Designing a minibinder against a TPR repeat protein from Oscillatoriophycideae

The target is a TPR repeat region from Oscillatoriophycideae: MGNAYYFLGQYEQAREYYQQSLAITREIGDRNGEASSYNNLGSVYNSLGQYEQAREYYQQSLAITREIGDRNGEANSYIGLGNAYYFLGQYEQAREYYQQSLAIFKEIGDKPGEAKALFNVDLCFKKVQ

The starting binder is: MSEEEREQREADRRRFRRAIAAGRRYLELVAEDSPPSDAEREPALDEFAELLDELEESGSPSPETVARLFQFLQ

In silico complex, binder last:
Amino acid sequence: MGNAYYFLGQYEQAREYYQQSLAITREIGDRNGEASSYNNLGSVYNSLGQYEQAREYYQQSLAITREIGDRNGEANSYIGLGNAYYFLGQYEQAREYYQQSLAIFKEIGDKPGEAKALFNVDLCFKKVQ
Amino acid sequence: MSEEEREQREADRRRFRRAIAAGRRYLELVAEDSPPSDAEREPALDEFAELLDELEESGSPSPETVARLFQFLQ
Repeated sequence: MGNAYYFLGQYEQAREYYQQSLAITREIGDRNGEASSYNNLGSVYNSLGQYEQAREYYQQSLAITREIGDRNGEANSYIGLGNAYYFLGQYEQAREYYQQSLAIFKEIGDKPGEAKALFNVDLCFKKVQ
Repeated sequence: MSEEEREQREADRRRFRRAIAAGRRYLELVAEDSPPSDAEREPALDEFAELLDELEESGSPSPETVARLFQFLQ
């Protein structure tokens, strides 16, 4: 339900859904769900143009995914941080996060993730030329 | 809505569609059997970067629109 709102561009409704998901997953101790909720909130705030807030949510997701050893979630959190820094105009910092994600996607053999991370690395390089 | 505003919105929509297409061409190249050289993927990357800069400079697309462009490619 929340993902559907997000992909339809209904970001305020997506935010409400993910905030409820965050509260529930925290209450029941679902660390994976908590990290996913933080990541999704980061994406909503990025889409709303609130990049500083998005960064904070992605940092929370990153901390949890590293804690629990979720390499895929960690890579996704790095993508999110890269996006937030990109929209803040901090392209070198964004590139560093995208490179972290690229390394993980290569490690775990996630070819689609690898392609997207490489695209973002290349894009950051172009922005600084 | 003024004629100028309508024309700007249409131009931004065309840029958005072209940016999506360029980004997808990049991703398709990288996903194929052999990794492309930098020279093979650079034209799609360049087109995407130019269109993104034009969208950001126009001031017409909201932050939501620009973020949505990235969403379609993520």

All the complexes here are computer models, and every outcome is a prediction drawn from them, not a measurement.

What happens when the starting binder, our first baseline, takes Y26->R and Q71->W? Y26, in helix 1, lies against the target's L118, F119 and D122 and hydrogen bonds to D122, while Q71, in helix 3, rests on the target's Y6 and F7. The pair ranks far worse. No reliable binding mode emerges, so the blame cannot be divided.

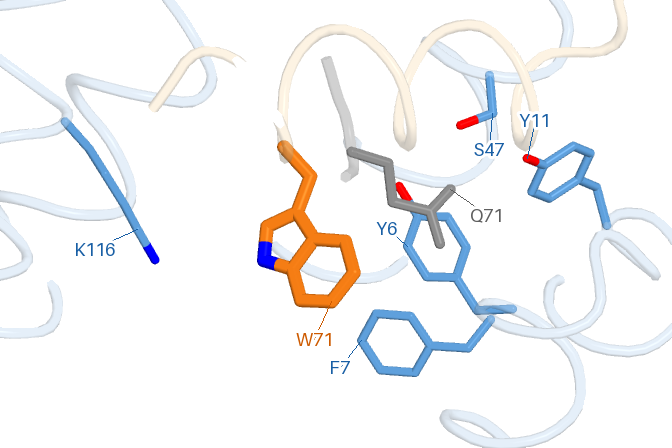
Q71->W laid onto the earlier pose near the target's Y6, F7 and Y11, with the old side chain gray, the new one orange and target residues blue. Each close-up shows one of several predicted models, with close polar atoms joined by dashes; the text follows the consensus of the predictions, so the two can differ.

How do E56->M and Q71->F fare? E56, in helix 2, forms a salt bridge with the target's K127, and Q71 touches its Y6 and F7. Together they are predicted to be harmless, but bring no gain. F71 keeps the same neighbors and M56 finds no lasting partner, suggesting that this salt bridge is dispensable.

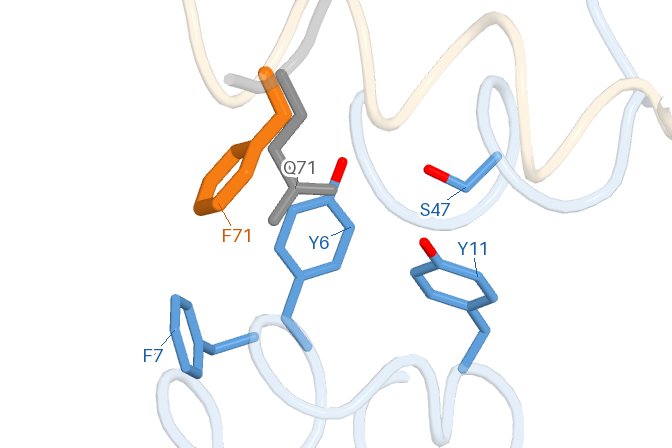
Q71->F with the target's Y6, F7, Y11 and S47.

What about A67->E, where a small helix 3 residue sits against the target's S47? The rank is about unchanged. The glutamate never settles on the target, and the binder's Q71 and Q74 lose their links to the target's F7 and K116, apparently at little cost.

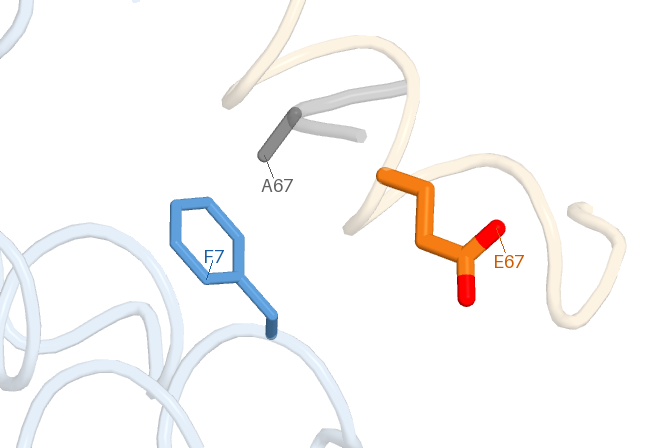
A67->E near the target's F7, with the old binder laid onto the new pose.

What do Y26->M and L52->Y do? The first replaces the ring beside the target's L118, F119 and D122, and the second a helix 2 leucine touching its Y86. This round ranks far worse, with no dependable model of the complex. Methionine cannot supply the tyrosine's hydrogen bond, though crowding at position 52 could also be responsible.

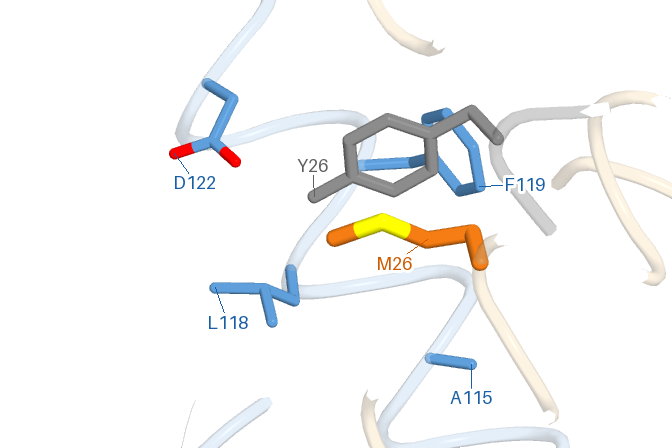
Y26->M with the target's A115, L118, F119 and D122.

How does the binder respond to D46->Y, which replaces a helix 2 aspartate paired with the target's K126? The replacement is predicted to be harmful. The binder's placement becomes uncertain, plausibly because a bulky neutral ring cannot balance the lysine's charge.

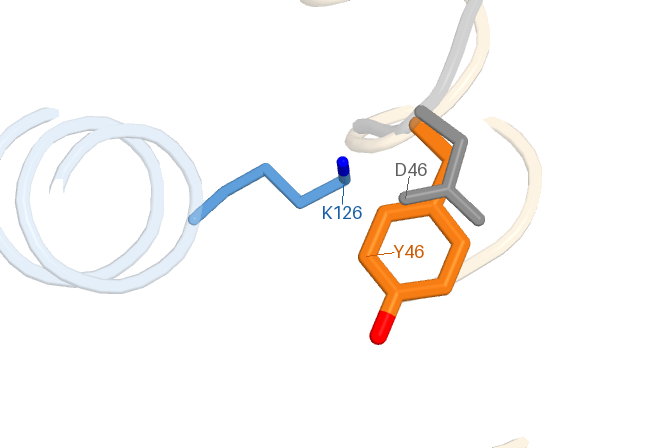
D46->Y beside the target's K126.

What comes of L45->M? This helix 2 leucine nestles among the target's F119, D122, L123 and K126. The variant ranks better and becomes the baseline. M45 keeps those neighbors, while the binder's R41 now reaches the target's L118 and its L52 reaches L123. An unbranched, flexible side chain may let the helix settle more closely.

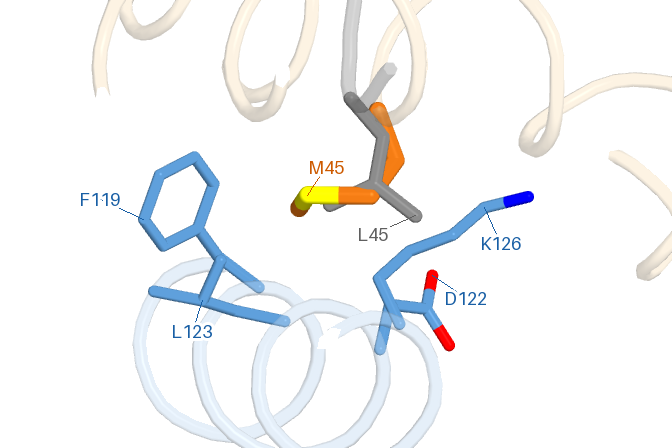
L45->M among the target's F119, D122, L123 and K126.

Where do D46->L and L73->Y lead? D46 pairs with the target's K126, and L73, in helix 3, leans on its F119. The combination is predicted to be very harmful and yields no convincing complex. Losing the aspartate's charge again is one likely cause, but the larger residue at 73 may contribute.

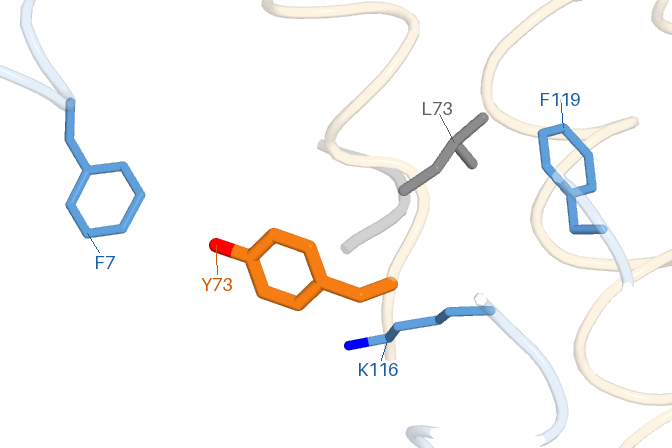
L73->Y laid onto the earlier pose, with the target's F7, K116 and F119.

What if the binder takes E56->K and L73->R, replacing its partners for the target's K127 and F119? It ranks worse. The pose shifts, K56 sits near the similarly charged K127, and R73 leaves F119 and only grazes the target's N76. Charge repulsion and lost hydrophobic packing are both plausible costs.

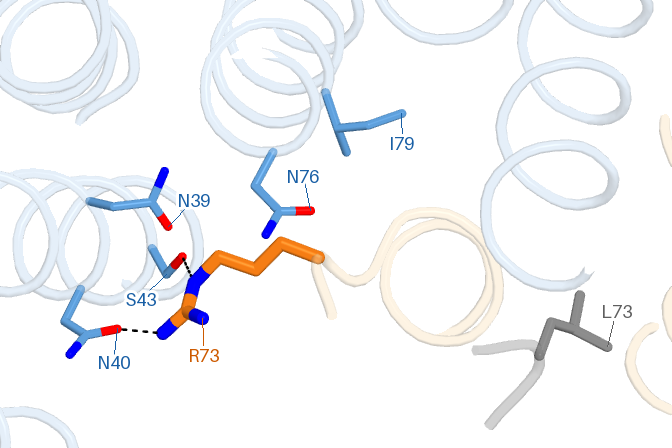
L73->R near the target's N39, N76 and I79, with the old binder laid onto the new pose.

How do L27->K and F48->Q compare with the baseline? L27, in helix 1, touches the target's A115 and K116, and F48, in helix 2, covers its F119 and L123. They rank far worse. The model cannot place the binder with confidence, perhaps because both put polar groups against a largely greasy surface.

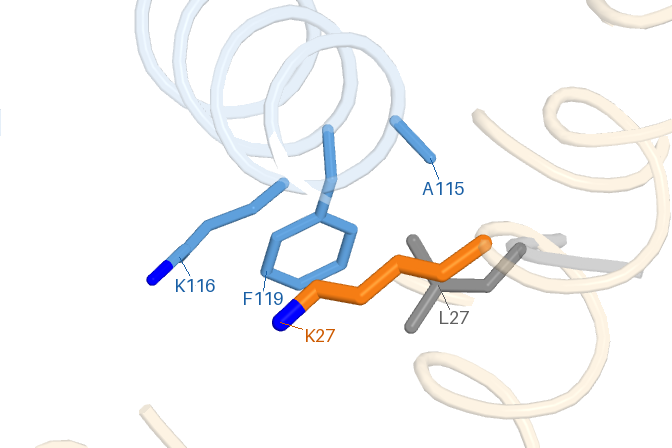
L27->K with the target's A115, K116 and F119.

Does Q71->M, at the glutamine resting on the target's Y6 and F7, change the ranking? It stays about level, and the baseline stands. M71 just brushes the target's Y6 and N83, and the binder's E64 and V66 lose touch with the target's Y11 and F87. This edge of the interface seems forgiving.

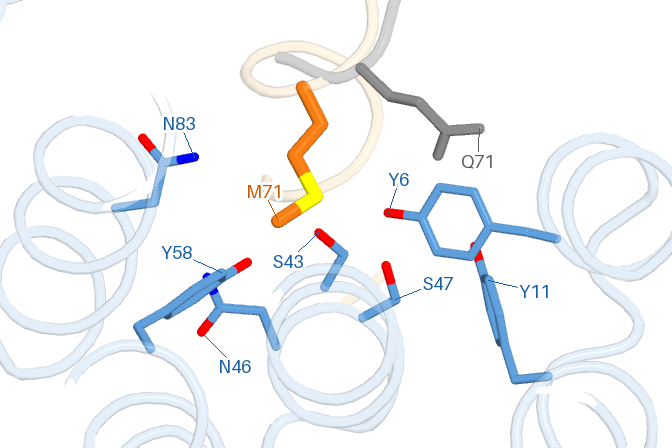
Q71->M with target residues including Y6, S47 and N83.

What is the effect of F48->L, at the ring covering the target's F119 and L123? It is predicted to be very harmful, leaving no trustworthy pose. Since leucine is also hydrophobic and nothing else changes, the site probably needs phenylalanine's size and flat shape.

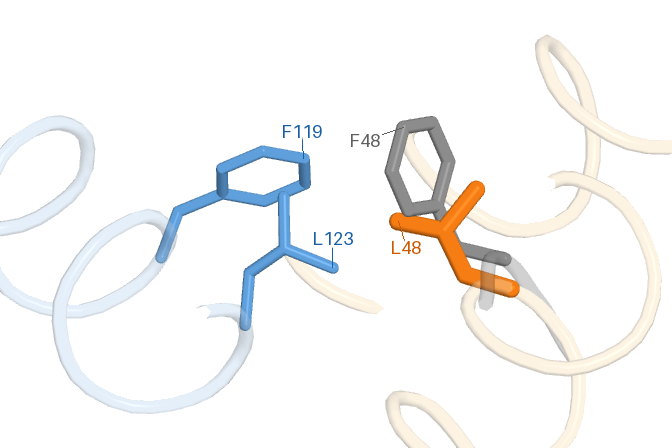
F48->L with the target's F119 and L123.

What happens with A49->K and A67->E together? A49, in helix 2, touches the target's K126, and A67 its S47. The pair is predicted to be helpful, and both enter the baseline. K49 lies along the target's K126 and K127, although the binder's D53 loses its salt bridge to K127. E67 now rests on the target's S47 and F87 and hydrogen bonds to its Y51. A67->E alone made no difference before M45 was present, so the gain may come from K49 or from the combination.

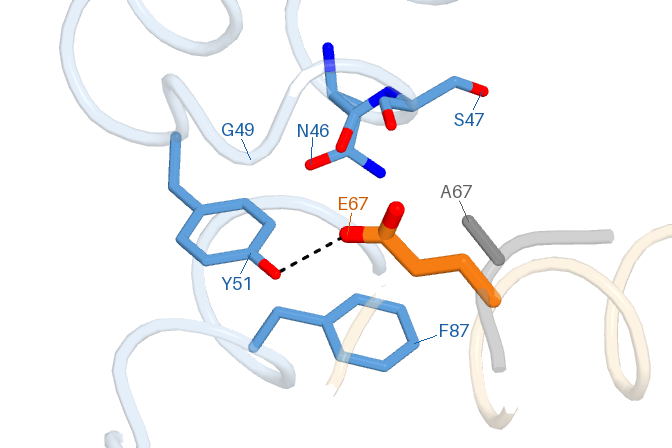
A67->E with target residues including S47, Y51 and F87.

How about S34->E and Q74->L? S34 is a loop residue with no regular target partner, and Q74, at the binder's tip, has a backbone hydrogen bond with the target's K116. The result ranks better, and both are carried forward. E34 stays off the target, while L74 lies against K116 and F119. Extra hydrophobic cover for F119 is an appealing explanation, though neither replacement is tested alone.

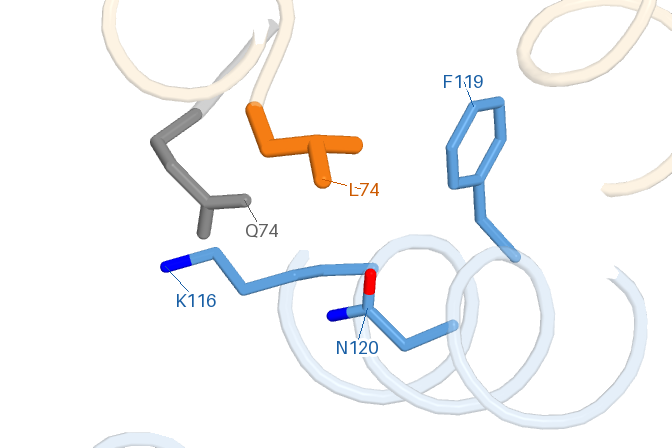
Q74->L with the target's K116, F119 and N120.

What follows from Y26->F and F48->W? Y26 now touches the target's F119 and hydrogen bonds to its D122 and the backbone of L118, while F48 covers F119 and L123. This round ranks far worse and gives no credible docking. Both positions remain aromatic, so the missing hydroxyl, the larger ring or both may be at fault.

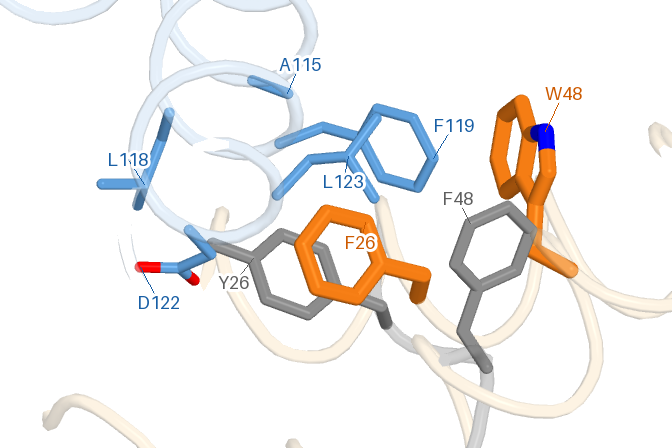
Y26->F and F48->W with the target's A115, L118, F119, D122 and L123.

What do T65->E and F70->M bring to helix 3? T65 has no consistent target contact, whereas F70 sits against the target's Y86, F87 and L123. They are predicted to be harmless but no better, so neither is kept. E65 remains unengaged, and M70 holds Y86 and F87 but not L123. New hydrogen bonds from the binder's Q71 to the target's N46 may offset the lost packing.

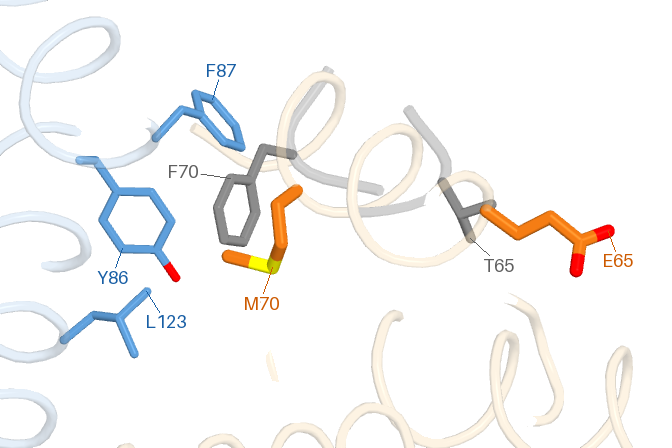
F70->M and T65->E with the target's Y86, F87 and L123.

And T65->E with Q71->M? T65 is off the target, while Q71 now touches and hydrogen bonds to the target's Y6. The variant ranks about the same, leaving the baseline in place. The binder shifts, bringing M71 onto the target's Y86, F87 and N120 and breaking its own E56 away from the target's K127. The gains and losses appear to cancel.

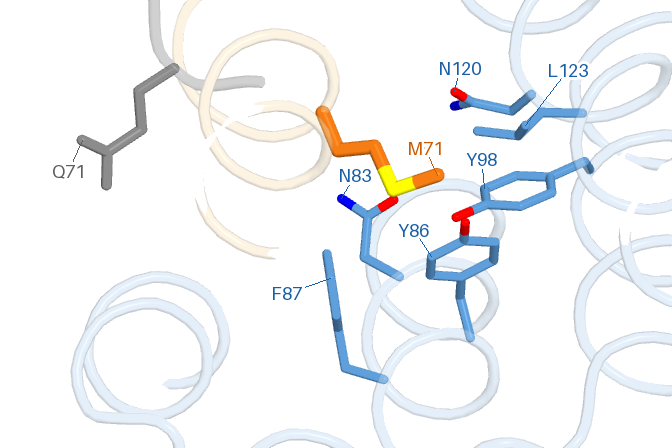
Q71->M near the target's Y86, F87 and N120, with the old binder laid onto the new pose.

The best design overall carries S34->E, L45->M, A49->K, A67->E and Q74->L. It ranks far better than the start, with a confidently modeled interface, and its sequence is: MSEEEREQREADRRRFRRAIAAGRRYLELVAEDEPPSDAEREPAMDEFKELLDELEESGSPSPETVERLFQFLL

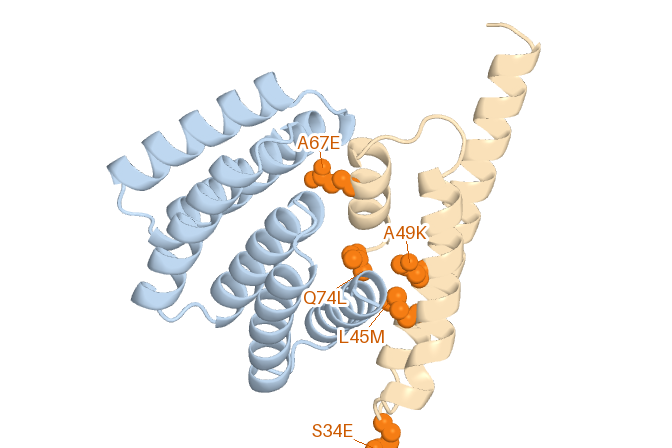
The final complex, with the target pale blue, the binder pale orange and side chains that differ from the start as orange spheres.

For this target, the predictions favor hydrophobic cover over its F119 and L123. On the binder, that means phenylalanine at 48 and methionine at 45, with leucines at 27, 73 and 74 around F119. Beside this patch, they favor tyrosine at 26, hydrogen bonded to the target's D122, and aspartate at 46, facing its K126. Lysine at 49 and glutamate at 67 are favored as a pair. Helix 3 is more accommodating: phenylalanine or methionine at 70 can meet the target's Y86 and F87, and position 71 accepts glutamine, phenylalanine or methionine.

The clearest things to avoid are shrinking the binder's F48 and swapping its D46 for a bulky neutral residue. With less certainty, because these replacements come in pairs, the predictions also disfavor replacing Y26, putting positive charges at 27, 56 or 73, and enlarging 48, 52 or 73.